A nanobody against a DUF5701 family protein

A tryptophan at the end of a strand marks this site on the target, a DUF5701 family protein from the Terrabacteria group. Around it lie more tryptophans and a pair of adjacent arginines, so the surface offers both broad rings and positive charge.

Target sequence: MAPYRPIEQVVLPRPDAYLLLDVDRGEEFRGVRPEEALPTVLGRGRSPLTIEEGVAVVTHTPELLEKNRCFMLSGSRRGDRRVPAMWISERAPKLGWCWDGNPHDWLGVASAGSRRG

Starting nanobody: QVQLAETGGGLVQPGGARTLSCAASESTSSMEAMGWYRQAPGKPRELVAEIWNDGGTDYGDSLKGRFTISRDNAANTVNLQMNNLAPEDTALYYCNADIQRPGSQEEYWGQGTQVTVSS

Co-folded model of the target and the binder:
């Protein structure tokens, strides 16, 4: 299985630690196919979160991930139509994937305005 | 629990053709991805073909054109047409299905069907 990697449009700072600024869980993209949502996010000058960023954000700010307010991490892909996503199951955050053609009505697209190292 | 049953394997002469079929125990219209993988002895399992619920397809390297995946939701099957088979296509072929359910992600595998291309 190919590993998930940051997409070309995501430029990560060199330092091991950096800030994500203006993080948004992208609830406006609920009910929008992920394949259609990503170009809109990028076109607004925002950057989609990677898997590592999503895990870090939920670890530091658990309230960002709520039932029915879950989100995709479109900044990481593995070369197919799978998009990583985080949600709540069994009272705990879970990392999985969704198909980029499914307009999930319970998943937004997480993004940041910038990364500052 | 979803059960996947492969049929169509067997011995094939070089240059020959064969259709593999995978029957699912649940409606295939709810499966976001279905596909075929293969594994030859001593090698890692590799993607042969994958078909998404909207009909989009992906193929393993150099297999497009010789192999064709199709989905028949009325029959609850996914099929793999293999043409111009060569000894390097000898492998155990597995059916796979991926289902996204609220709160879970489920993956199912068949037991596999052997395709052997005689030299």

All structures and effects described here were computed, with predicted complexes judged at their interface, and none was measured. Numbering is sequential along each chain rather than by an antibody convention. Each variant was made from the current lead, initially the starting nanobody, and compared with it.

The first variant combined Glu50Pro and Asn53Gln in CDR2. Glu50 had formed a salt bridge with target Arg82, close to the like charge of target Asp80, and Asn53 had rested on that tryptophan, Trp99. Bearing these mutations, the nanobody was predicted to bind less strongly. It could not be placed reliably, though proline would forfeit the salt bridge and might distort the backbone.

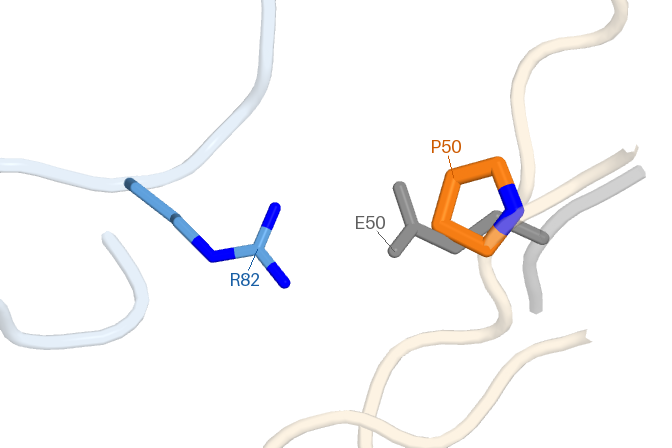
Glu50Pro beside target Arg82, with the old side chain gray, the new one orange and target residues blue. Here and below, any dashes link polar atoms that lie close in one sampled model; the text counts only contacts that most of the models share.

Asn53Leu came with Asp54Lys. Both original residues had touched target Trp99, and Asp54 had also paired with target Arg81. The model indicated a weaker interface, and the pair was dropped. The pose was uncertain, but a lysine facing arginine would plausibly turn attraction into repulsion.

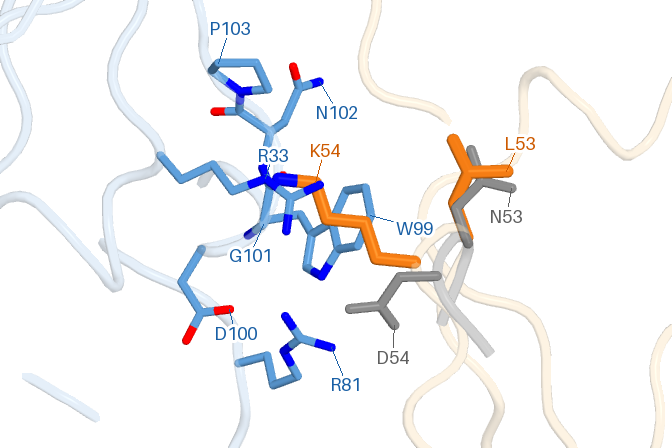
Asp54Lys and Asn53Leu laid onto the earlier pose, near target Arg33, Arg81 and Trp99.

Next were Trp52Tyr in CDR2 and Asp98Asn in CDR3. Trp52 had lain against target Arg81, Arg82, Trp97 and Trp99, while Asp98 had bridged to Arg82 and touched Trp97. Relative to the current lead, the predicted interaction was weaker. No dependable pose emerged; the smaller ring, the missing charge or both could have been responsible.

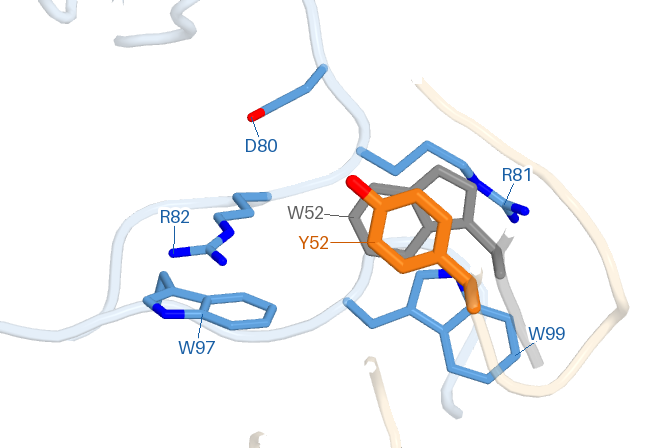
Trp52Tyr with target Arg81, Arg82, Trp97 and Trp99.

Pro102Arg changed a CDR3 residue that had made no consistent contact with the target. Once it was introduced, the nanobody became a tighter binder in the prediction, and this variant became the current lead. The arginine formed a salt bridge with target Asp105, hydrogen bonded to Asn68 and lay against Trp106. Its long, positively tipped side chain probably reached partners that proline could not.

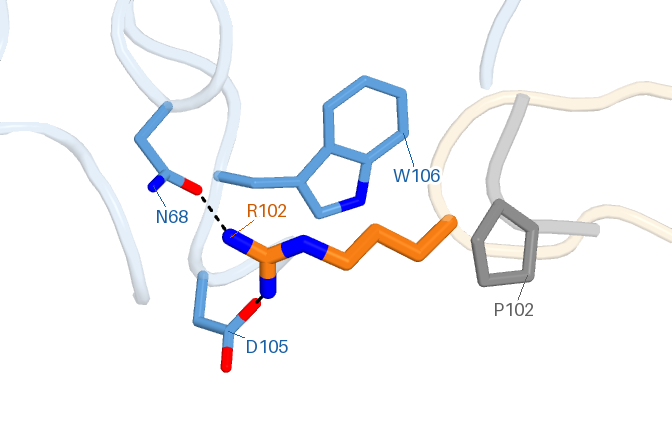
Pro102Arg with target Asn68, Asp105 and Trp106.

Asp54Glu was paired with Gln105Leu in CDR3. Asp54 had engaged target Arg81 and Trp99; Gln105 had sat against target Trp87 and Trp97, hydrogen bonding to the latter's backbone. Next to the current lead, this variant was predicted to bind far worse. Its placement was unresolved. Leucine cannot make that hydrogen bond, and glutamate may have carried its charge too far out.

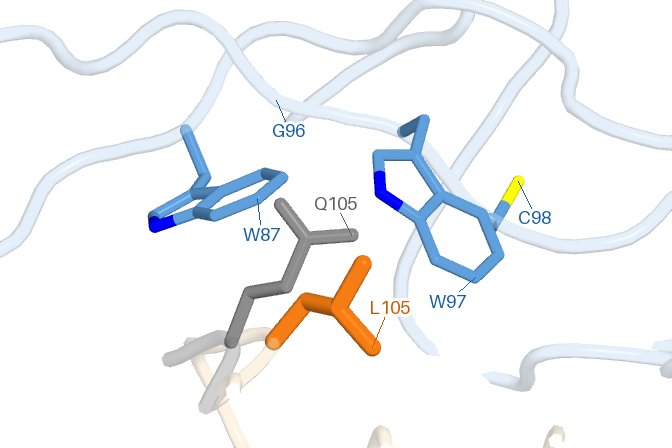
Gln105Leu with target Trp87, Gly96 and Trp97.

Trp52Asp and Asp54Tyr replaced the ring spanning the target's arginines and tryptophans and the acid paired with its Arg81. With these mutations, the nanobody was expected to bind much less strongly. The model found no convincing arrangement, suggesting that an acid and an aromatic ring could not simply trade places here.

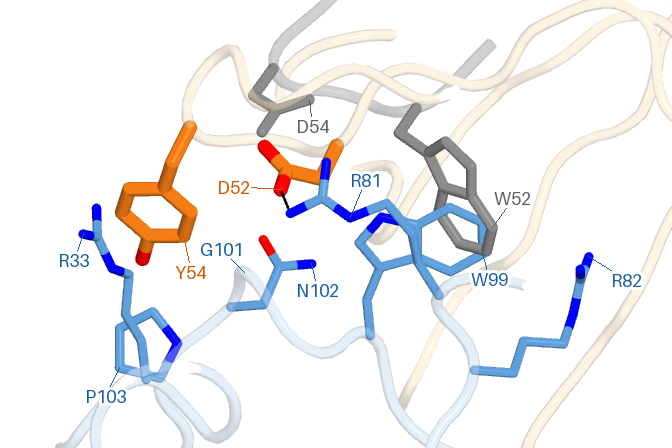
Trp52Asp and Asp54Tyr near target Arg81, Arg82 and Trp99.

Glu50Tyr and Gly56Phe, both in CDR2, replaced a salt-bridge partner of target Arg82 and a glycine with no regular contact. The model reported a greatly weakened interface, and the current lead stayed. Without a trustworthy pose, lost charge and crowding by the new rings were both possible explanations.

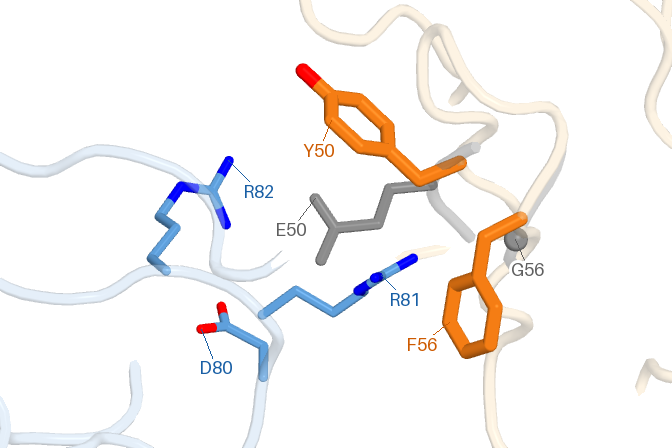
Glu50Tyr and Gly56Phe with target Asp80, Arg81 and Arg82.

Gly56Ala changed that same glycine, alongside Arg102Gly, which removed the side chain contacting target Asn68, Asp105 and Trp106. Against the current lead, the computed interaction was far weaker. Ala56 touched target Arg81, but Gly102 held nothing steadily. The nanobody also lost the Asp54 salt bridge to Arg81 and the Gly103 backbone hydrogen bond to target Ser89. Removing the arginine probably cost much, although alanine may have contributed.

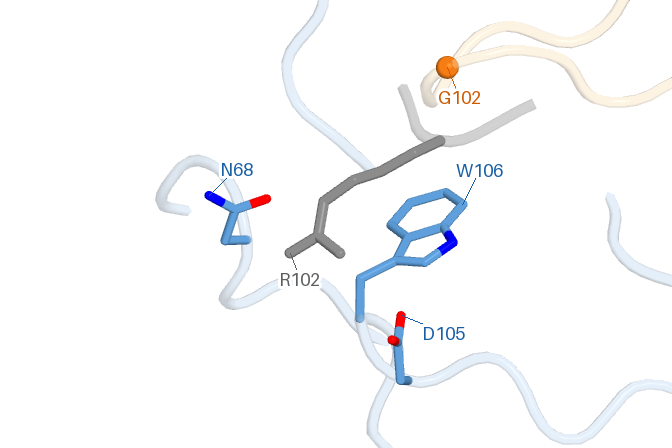
Arg102Gly with target Asn68, Asp105 and Trp106.

Glu32Asp in CDR1 accompanied Gly103Asp in CDR3. Glu32 had touched target Trp99 and hydrogen bonded to target Asn102; the Gly103 backbone had bonded to target Trp87 and Ser89. With both in place, the nanobody became a tighter predicted binder and took over as the current lead. Asp32 kept the glutamate's contacts. Asp103 retained only the Ser89 bond but added a salt bridge to target Lys67, a plausible source of the gain, though neither mutation was tested alone. Meanwhile, the nanobody's Asp54 came near the like charge of target Glu35.

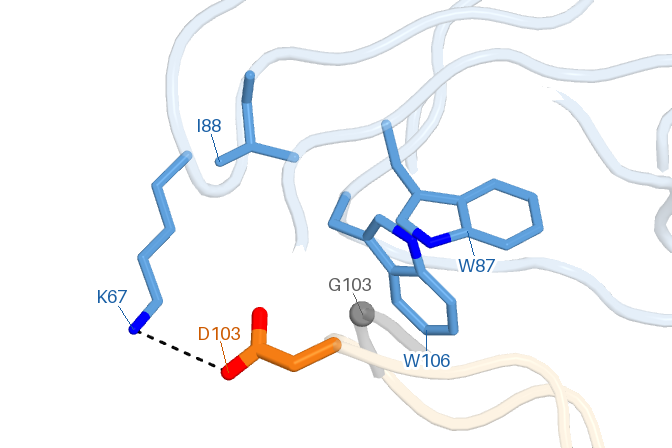
Gly103Asp with target Lys67, Trp87 and Trp106.

Gly56Pro and Arg101Tyr altered residues that had only grazed target Arg81 and Trp106, respectively. Beside the current lead, the variant was modelled to bind worse and was set aside. Pro56 settled against Arg81, while Tyr101 in CDR3 still hardly reached Trp106. These contacts did not explain the decline.

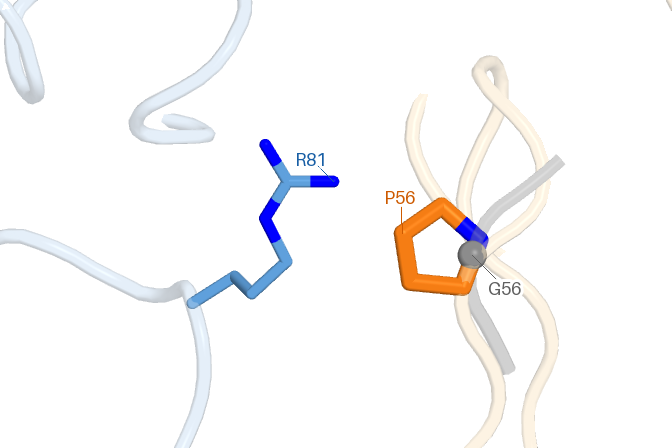
Gly56Pro beside target Arg81.

Gln100Met and Asp103Tyr followed in CDR3. Gln100 had lain against target Trp87, His104 and Trp106, and Asp103 had bonded to target Lys67 and Ser89. Carrying both, the nanobody was predicted to bind more strongly, making this the current lead. Met100 kept the same neighbours. Tyr103 fitted against target Lys67, Cys70, Trp87 and Trp106, hydrogen bonding to the Lys67 backbone and, through its own backbone, to Trp87. Better filling of this aromatic patch by the two residues apparently outweighed losing the aspartate's bonds and the hydrogen bond from Arg102 to target Asn68.

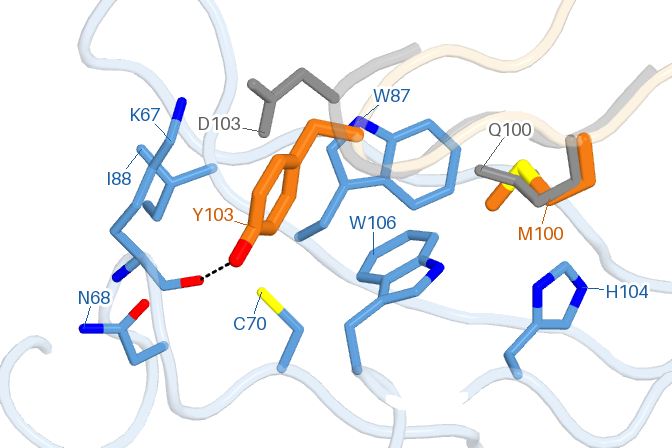
Asp103Tyr and Gln100Met with target Lys67, Cys70, Trp87, His104 and Trp106.

Ala33Ser, at a CDR1 position without lasting contact, was combined with Trp52Tyr, at the ring touching target Arg81, Arg82, Trp97 and Trp99. According to the model, the interface weakened sharply. Tyr52 retained only Arg81 and Trp99. Ser33 reached Trp99 and Met100 reached Trp97 and Trp99, but Asn53 left Trp99 and Asp32 lost its bond to target Asn102. The loops seemed to resettle without making up the loss.

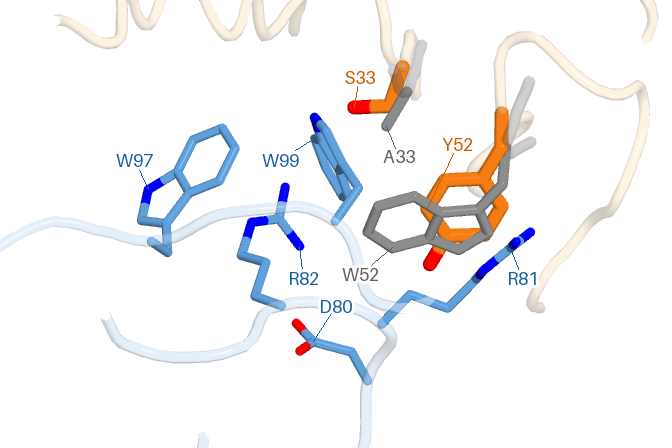
Trp52Tyr and Ala33Ser with target Arg81, Arg82, Trp97 and Trp99.

Trp52Tyr then appeared with Gly56Ser, changing that broadly packed ring and the glycine that brushed target Arg81. Compared with the current lead, the predicted interaction was much weaker. Ser56 hydrogen bonded to Arg81, but Tyr52 again missed target Arg82 and Trp97, which probably mattered more.

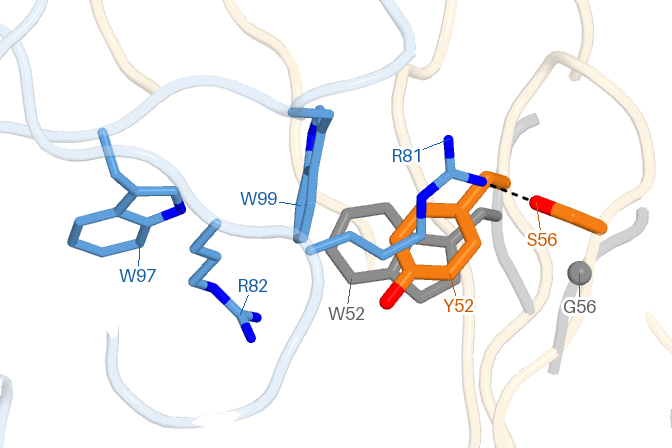
Trp52Tyr and Gly56Ser with target Arg81, Arg82, Trp97 and Trp99.

Another variant joined Trp52Tyr to Met100Gly, so that the methionine against target Trp87, His104 and Trp106 changed along with the CDR2 ring. Once these were introduced, the nanobody became a far weaker binder in the model. No credible pose was found, perhaps because packing had been thinned in both loops at once.

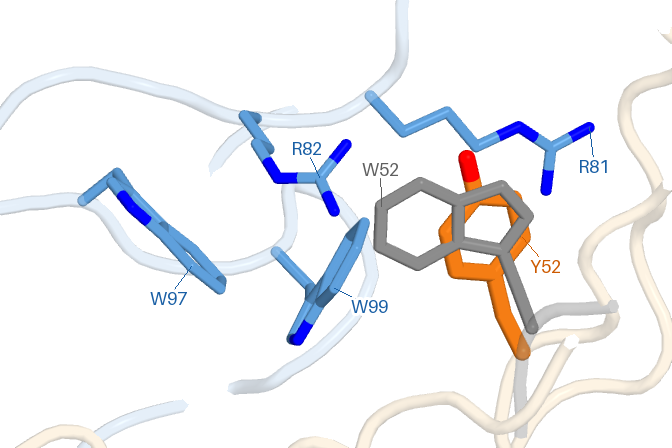
Trp52Tyr among target Arg81, Arg82, Trp97 and Trp99.

Trp52Tyr was also made alone, isolating the residue that spanned target Arg81, Arg82, Trp97 and Trp99. Next to the current lead, it was predicted to bind far worse. Tyrosine again lost Arg82 and Trp97, while Asp32 and Asn53 lost their holds on target Asn102 and Trp99. New contacts from Ala33 to Trp99, and from Met100 and Gln105 to Trp97, did not compensate. The larger indole was probably needed to span this surface, and its loss could account for the setbacks in the earlier Tyr52 variants.

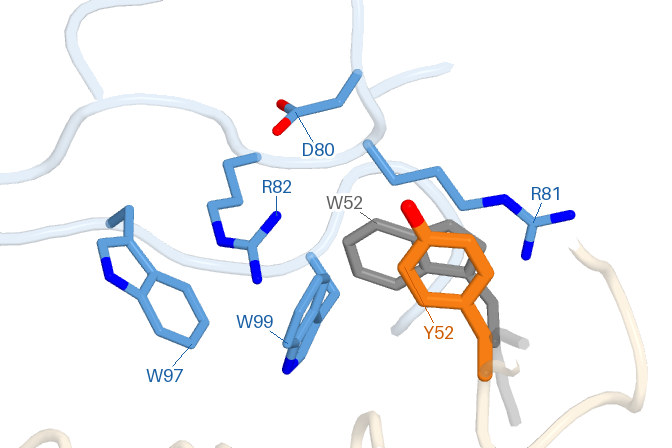
Trp52Tyr alone, with target Asp80, Arg81, Arg82, Trp97 and Trp99.

Asn53Tyr and Asp54Ala changed neighbours resting on target Trp99, where Asp54 by now bridged to both Arg33 and Arg81 of the target. Bearing this pair, the nanobody was computed to bind much less strongly. It had no well-defined pose, but alanine would leave those arginines without their acidic partner, and tyrosine might have been too bulky.

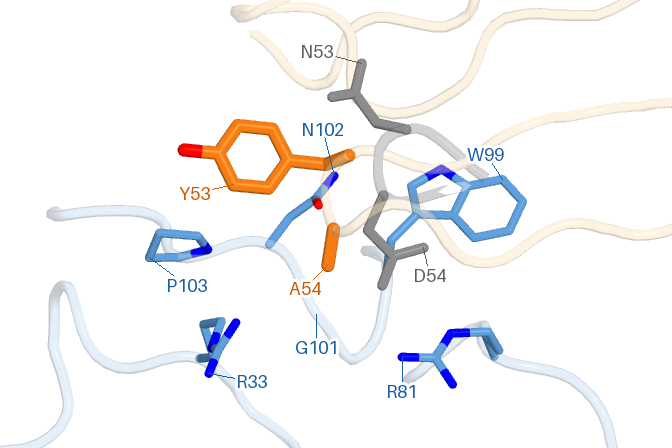
Asp54Ala and Asn53Tyr near target Arg33, Arg81 and Trp99.

Asp98Leu came with Tyr103Asn. Asp98 had engaged target Arg82 and Trp97, and Tyr103 had nestled among target Lys67, Cys70, Trp87 and Trp106. The model showed a severely weakened interface. Leu98 still touched Trp97 but made no salt bridge. Asn103 kept the Trp106 contact and the backbone bond to Trp87, and both it and Arg102 hydrogen bonded to target Asn68. Those bonds seemed poor compensation for the lost charge and ring.

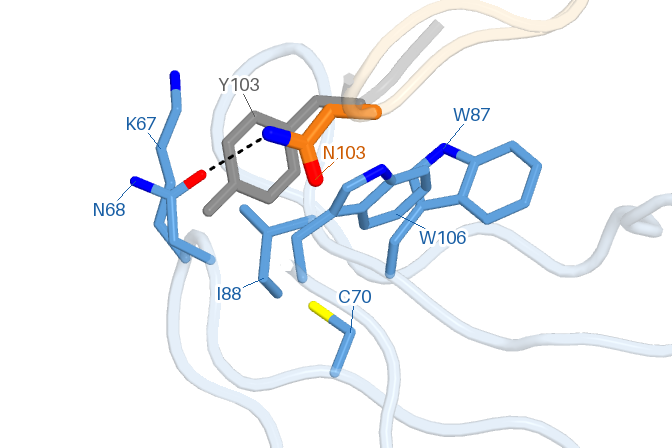
Tyr103Asn with target Lys67, Asn68, Cys70, Trp87 and Trp106.

Asp54Pro and Asp58Asn removed the CDR2 acid paired with target Arg33 and Arg81 and another that only skimmed target Asp80. Relative to the current lead, the predicted interaction was far weaker. The pose was again uncertain; proline would abolish the salt bridges and could have reshaped the loop.

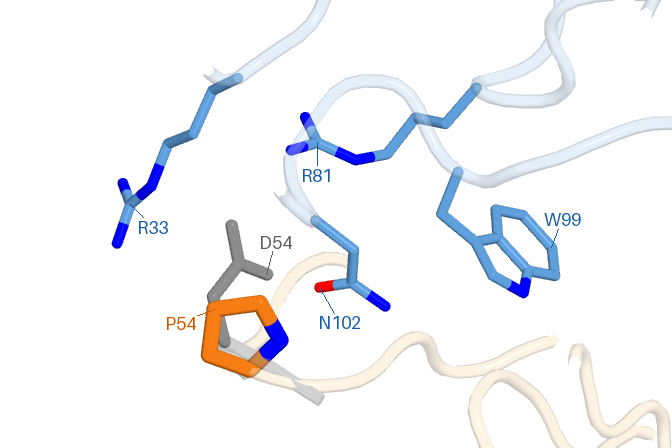
Asp54Pro near target Arg33, Arg81 and Trp99.

The best design overall therefore carried Glu32Asp, Gln100Met, Pro102Arg and Gly103Tyr. It was predicted to bind far better than the starting nanobody, with moderate confidence in the modelled interface, which also placed framework Tyr37 against target Met1.

Final nanobody: QVQLAETGGGLVQPGGARTLSCAASESTSSMDAMGWYRQAPGKPRELVAEIWNDGGTDYGDSLKGRFTISRDNAANTVNLQMNNLAPEDTALYYCNADIMRRYSQEEYWGQGTQVTVSS

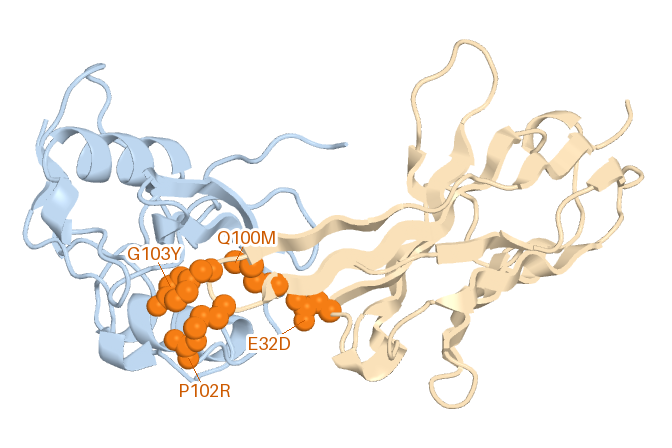
The final complex, with the target pale blue, the nanobody pale orange and side chains that differ from the start as orange spheres.

For this target, the predictions favor a tryptophan at nanobody position 52, spanning target Arg81, Arg82, Trp97 and Trp99; even tyrosine fell well short. They favor acids around it, with Glu50 and Asp98 facing target Arg82 and Asp54 facing Arg33 and Arg81. Every variant that replaced one of these fared worse, although always alongside another mutation. Asp32 and Asn53 complete the contact with target Trp99, and Gln105 supplies an amide for the Trp97 backbone.

The gains centred on CDR3, where the predictions favor arginine at 102 to reach target Asp105 and Trp106, and methionine at 100 together with tyrosine at 103 to cover the patch around target Trp87 and Trp106. They argue against shrinking these side chains, stripping acids from beside the target's arginines, or trading broad ring packing for small polar contacts. Position 56 is best left as glycine on this evidence, since no variant with a side chain there improved the predicted binding.